Q: The target is a Nudix hydrolase domain-containing protein, with this sequence: MSDVRAKIAELIKKVNPFDSEEQEHIQDALDWIASGVEIFRIEKPAVPLKHLVSYSVLVDSKERKVLLLDHKKALKKLPSGGHIDKDEMPFETAKRELAEELGIEPKPTLNNSDIPVFVTVTKTVGLTPGHIDVSLWFVFEGDSKLKINDESEEFRKEFDGFHWLGFDEILLMPIEEFDPNMHRFVNKLKKII

The starting nanobody, numbered sequentially like the target, is: QVKLQESGGGLVQPGESLTLSCAVSVRLDDNIAMGWYRQAPGKQREMVASIFDPENTNYLDSVKGRFTVSRDNTKNTVKLQMNSLKPEDTAIYYCNAIDEVTLRFRDYWGQGTQVTVSS

A: All structures and outcomes here come from computation, and no affinity is measured.

Q: The first design is F52G/F105H. What does it do?

A: The nanobody's F52, in CDR2, lies against target L49, K123, G130 and H131. Its F105, in CDR3, contacts target V121, T122, K123 and I132, with backbone hydrogen bonds to D28 and K50. The design is predicted to bind far worse and is dropped. No reliable pose emerges. Losing one ring and making another more polar probably costs hydrophobic contact, though the effects cannot be separated.

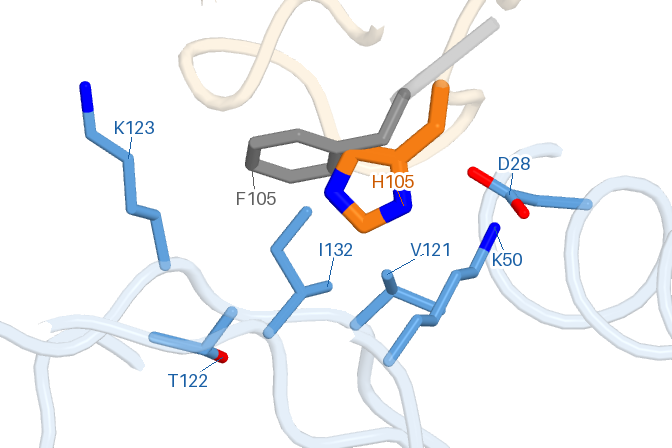
F105H is overlaid on the parent's pose near target D28, K50, V121, K123 and I132, with the old side chain gray, the new one orange and target residues blue. Each close-up shows one of several predicted models, with close polar atoms joined by dashes; the text follows the consensus of the predictions, so the two can differ.

Q: What about N56D, in CDR2?

A: N56 rests on target P129 and hydrogen-bonds to the backbone of G130. Predicted binding is about the same, so the parent sequence stays. Aspartate keeps both contacts, suggesting that this spot tolerates a similarly shaped, charged residue.

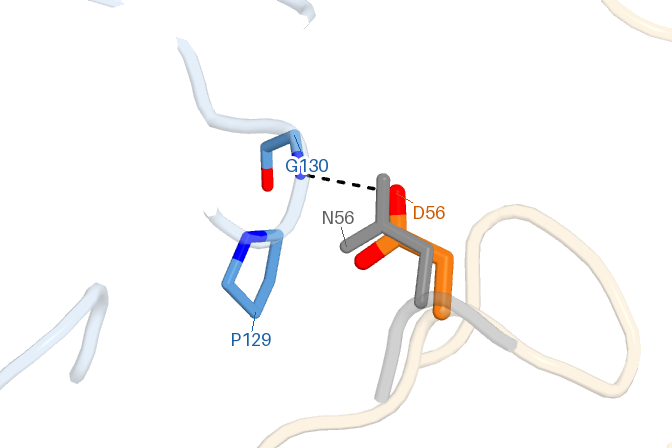
N56D is shown with target P129 and G130.

Q: And Y59I, in the same loop?

A: Y59 only grazes target E43 and V47. The design ranks about level with the parent sequence and is not kept. Isoleucine is equally peripheral, so the ring probably adds little to the interface.

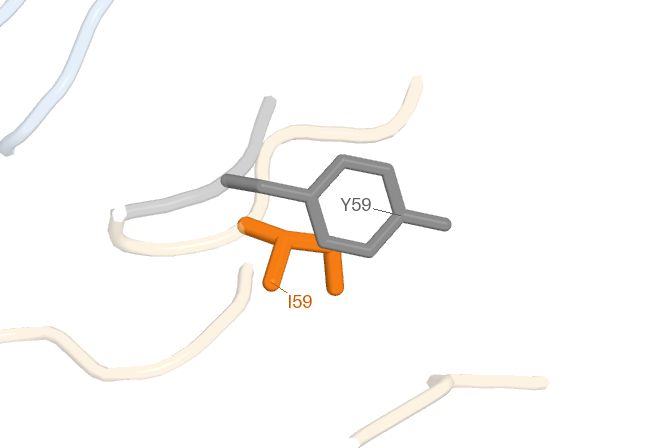
Y59I is shown with no target residue near enough to draw.

Q: What happens with F52W?

A: This replaces the ring lying on target L49, K123, G130 and H131. It is predicted to boost binding and becomes the parent sequence. Tryptophan keeps L49 and K123 and reaches I132 in place of the other two. The nanobody loses N56's hydrogen bond to target G130 and E100's salt bridge to target K123, so the broader hydrophobic surface seems to outweigh those polar links.

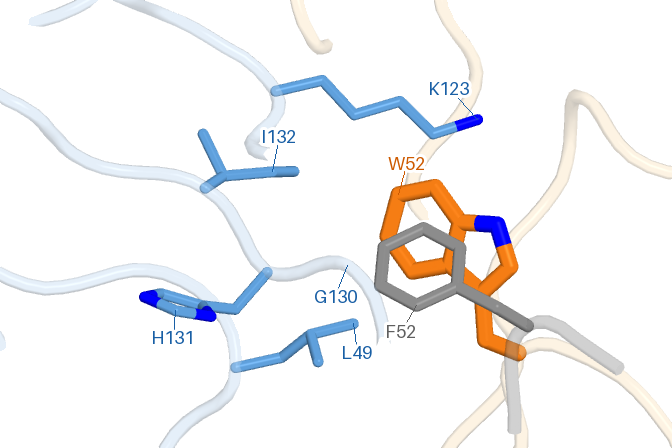
F52W is shown with target L49, K123, G130, H131 and I132.

Q: How does L103V fare, in CDR3?

A: L103 sits against E21 and E24 on a target helix. The modelled interaction gets stronger, and the mutation is carried forward. Valine retains both contacts and adds target H25, including a hydrogen bond from the nanobody backbone. A shorter side chain may let the loop settle closer to the helix.

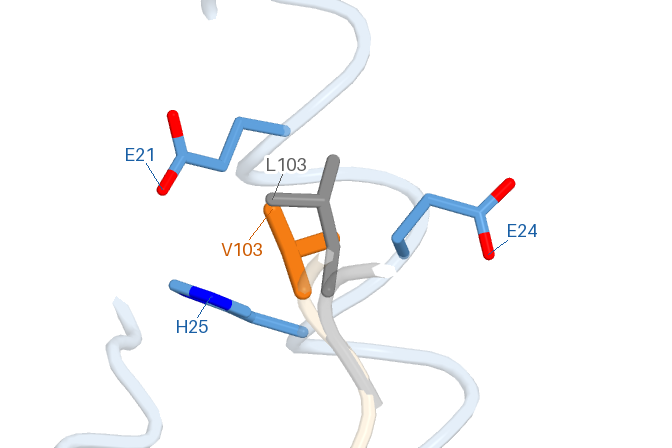
L103V is shown with target E21, E24 and H25.

Q: What comes of W52Y/N58V, both in CDR2?

A: W52 covers target L49, K123 and I132, while N58 just brushes P45, A46, V47 and L49. The pair is predicted to bind more weakly, so neither is kept. Tyrosine trades target I132 for G130, and valine settles on P45. The lost I132 contact is a plausible cause, but valine may share responsibility.

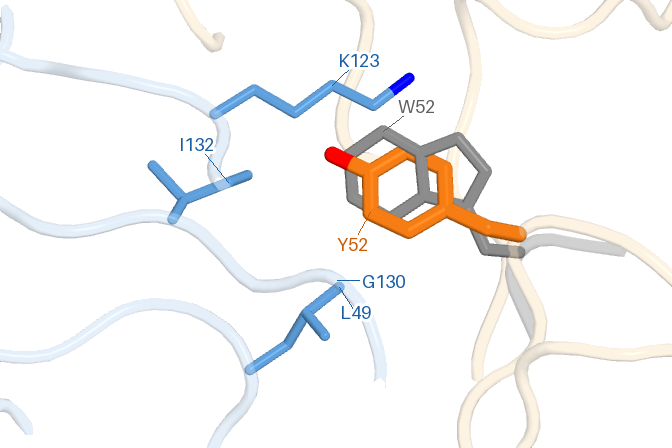
W52Y is shown with target L49, K123, G130 and I132.

Q: And V103Y/F105L?

A: V103 touches target E21, E24 and H25, and F105 lies on V121, K123 and I132. The predicted strength hardly changes, and the parent sequence stands. Tyrosine touches target S20, E21 and E24, leucine covers the phenylalanine's patch plus T122, and both positions keep their backbone hydrogen bonds. Position 105 apparently accepts a nonaromatic hydrophobe, although the mutations could be offsetting each other.

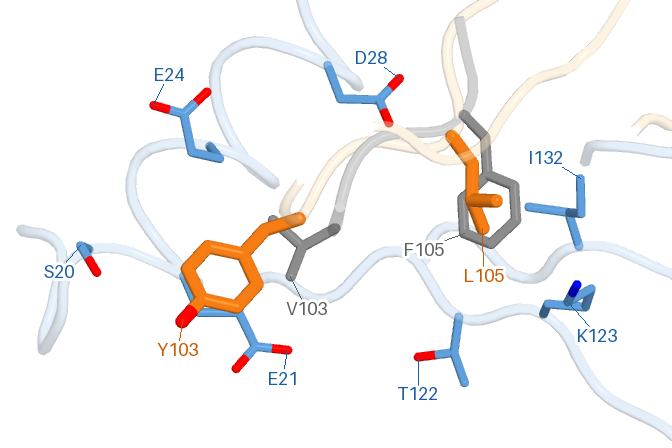
V103Y/F105L is shown with target S20, E21, E24, D28, T122, K123 and I132.

Q: How about S50I/I98L?

A: S50, in CDR2, makes only slight contact with target L49, and I98, in CDR3, leans on I132. This design ranks far worse and is discarded. It has no dependable pose to inspect. Isoleucine might crowd position 50, or leucine's different branching might fit poorly at 98.

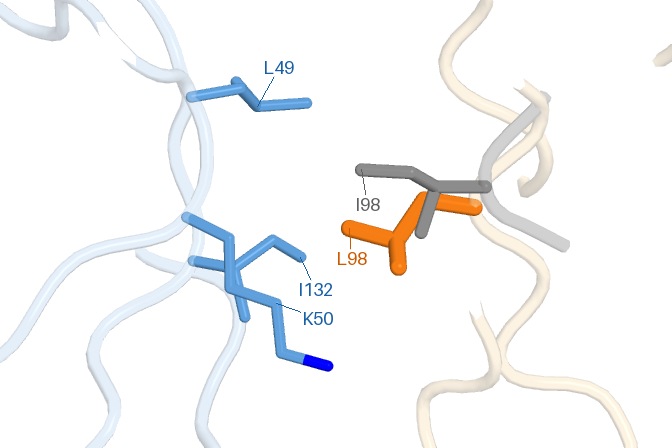
I98L is shown with target L49, K50 and I132.

Q: What does N58W do?

A: N58 skims the target loop at P45, A46, V47 and L49. The mutation is predicted to diminish binding greatly and is not retained. Tryptophan contacts target P45 and P129, but nanobody W52 loses target L49, M47 loses P48, and Q44 loses a hydrogen bond to K86. Although some new contacts form, the bulky ring seems to disturb the neighboring fit.

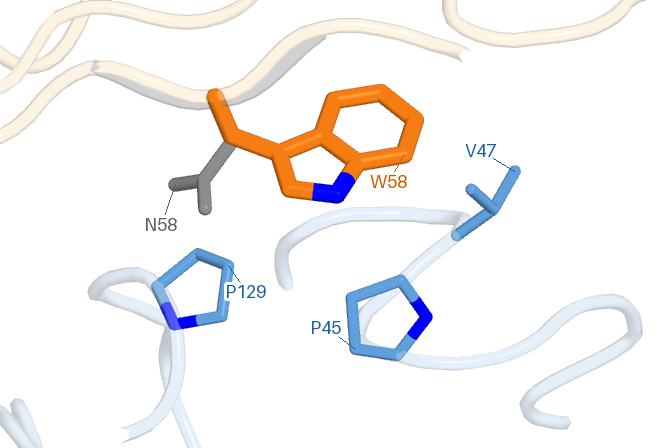
N58W is shown with target P45, V47 and P129, with the parent overlaid on the new pose.

Q: What is the result of S50D/R104Q?

A: S50 is at the fringe of target L49. R104, in CDR3, forms salt bridges with target E24 and D31 and lies along Q27 and D28. The modelled interaction gets much weaker, leaving the parent sequence in place. No trustworthy pose results. Glutamine cannot make salt bridges, and aspartate puts a charge beside a leucine, so either could be costly.

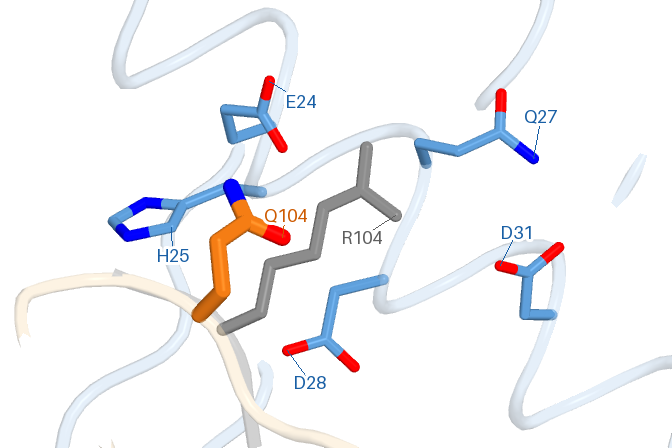
R104Q is overlaid on the parent's pose near target E24, H25, Q27, D28 and D31.

Q: And S50A?

A: The serine again starts with only a glancing contact to target L49. This design is predicted to bind more tightly and becomes the parent sequence. Alanine nestles against L49, and nanobody W52 gains contact with target G130. A small nonpolar group probably suits the leucine better than a hydroxyl, which would also fit the setbacks in designs carrying bulky isoleucine or charged aspartate here.

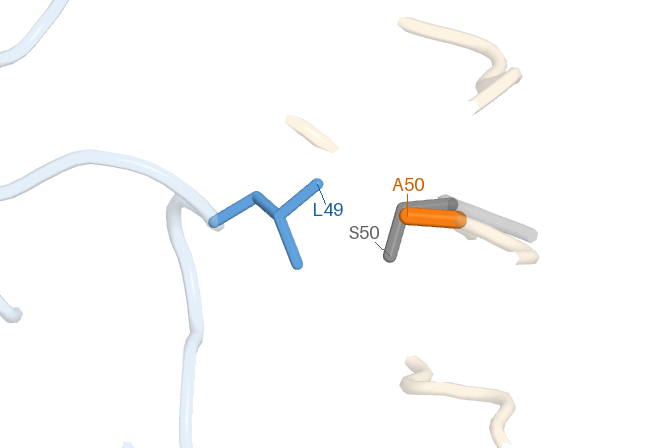
S50A is shown with target L49.

Q: What about F105Y/D107L, both in CDR3?

A: F105 lies on target V121, K123 and I132, with backbone hydrogen bonds to D28 and K50. D107 is marginally in touch with target W32 and K50. The pair is predicted to bind better, and both mutations are carried forward. Tyrosine preserves the phenylalanine's contacts, while leucine reaches target V37. That added hydrophobic contact could explain the gain, but neither mutation is tested alone.

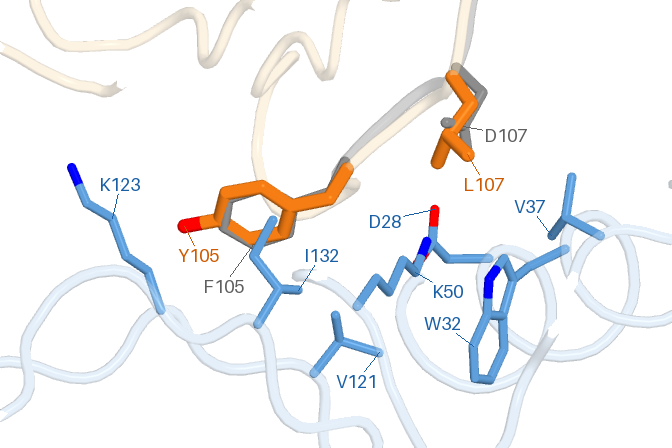
F105Y/D107L is shown with target D28, W32, V37, K50, V121, K123 and I132.

Q: How does W52G turn out?

A: W52 now spans target L49, K123, G130 and I132 and hydrogen-bonds to the G130 backbone. The design is predicted to bind far more weakly, so tryptophan stays. Glycine holds no lasting contact, and nanobody I98 loses target I132 as well. The ring appears to both fill this site and support the packing nearby.

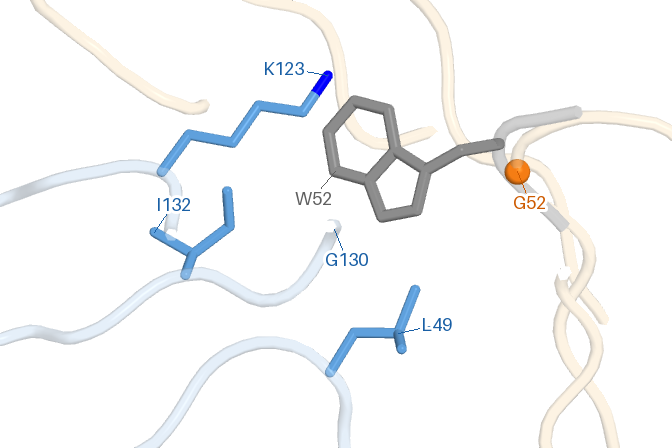
W52G is shown with target L49, K123, G130 and I132.

Q: And R104N?

A: R104 pairs with target E24 and D31 and rests along Q27 and D28. The design ranks worse and is set aside. Asparagine scarcely reaches E24 and D28. Nanobody R106 picks up a salt bridge to target D31, but this apparently cannot replace a long, positive side chain spanning the acidic helix face.

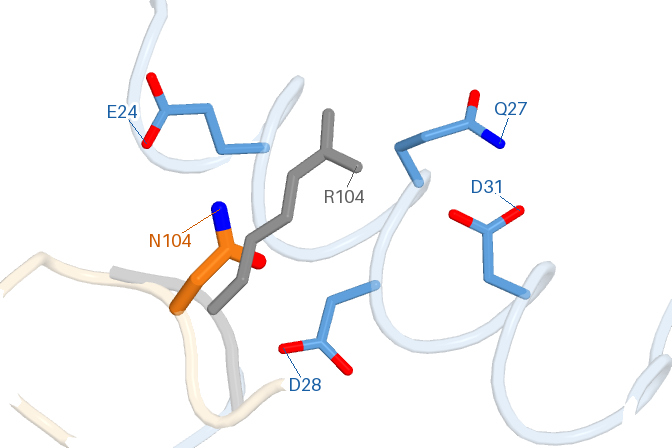
R104N is shown with target E24, Q27, D28 and D31.

Q: What happens with Y105R?

A: Y105 covers target V121, K123 and I132, and its backbone bonds to D28 and K50. The mutation is predicted to diminish binding sharply and is not kept. Arginine finds no stable contact and the pose shifts, with nanobody N58 losing target L49 and V103 losing E21. A positive charge is probably ill suited to a hydrophobic patch flanked by lysines.

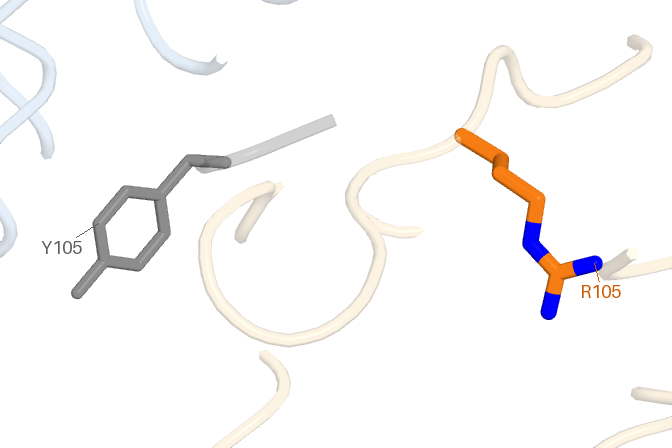
Y105R is shown with the parent overlaid on the new pose and no target residue near enough to draw.

Q: Which design is best overall?

A: It carries S50A/F52W/L103V/F105Y/D107L and is predicted to bind far better than the start, with a confidently modelled interface. Its sequence is: QVKLQESGGGLVQPGESLTLSCAVSVRLDDNIAMGWYRQAPGKQREMVAAIWDPENTNYLDSVKGRFTVSRDNTKNTVKLQMNSLKPEDTAIYYCNAIDEVTVRYRLYWGQGTQVTVSS

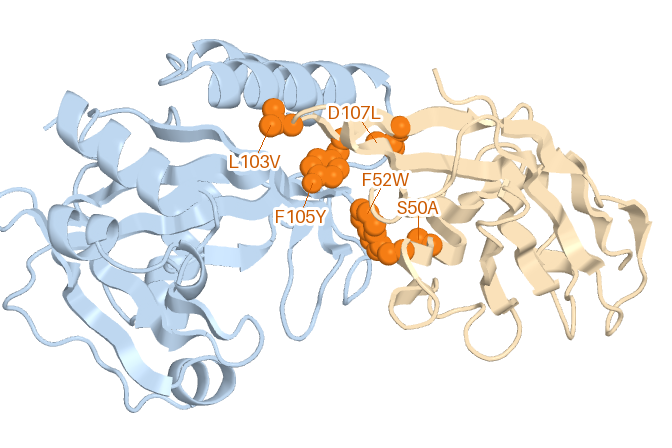
The final complex shows the target in pale blue, the nanobody in pale orange and the side chains that differ from the start as orange spheres.

Q: What does this target want from a binder?

A: The predictions favor hydrophobic cover over target L49, V121, I132 and the stem of K123. On the nanobody, that means tryptophan at 52, a small nonpolar alanine at 50, and an uncharged, largely hydrophobic residue such as tyrosine or phenylalanine at 105, whose backbone bonds to target D28 and K50. I98 adds to this patch.

Along the target's acidic helix, they favor arginine at nanobody position 104 to pair with E24 and D31, and valine over leucine at 103. Leucine at 107 may help by joining nanobody W109 against target V37. Positions 56 and 59 tolerate the mutations tried.

The predictions argue against stripping the ring from 52, putting tryptophan at 58, shortening and neutralizing 104, or placing arginine at 105. Bulk or charge at 50 also looks risky, though that evidence comes only from paired mutations.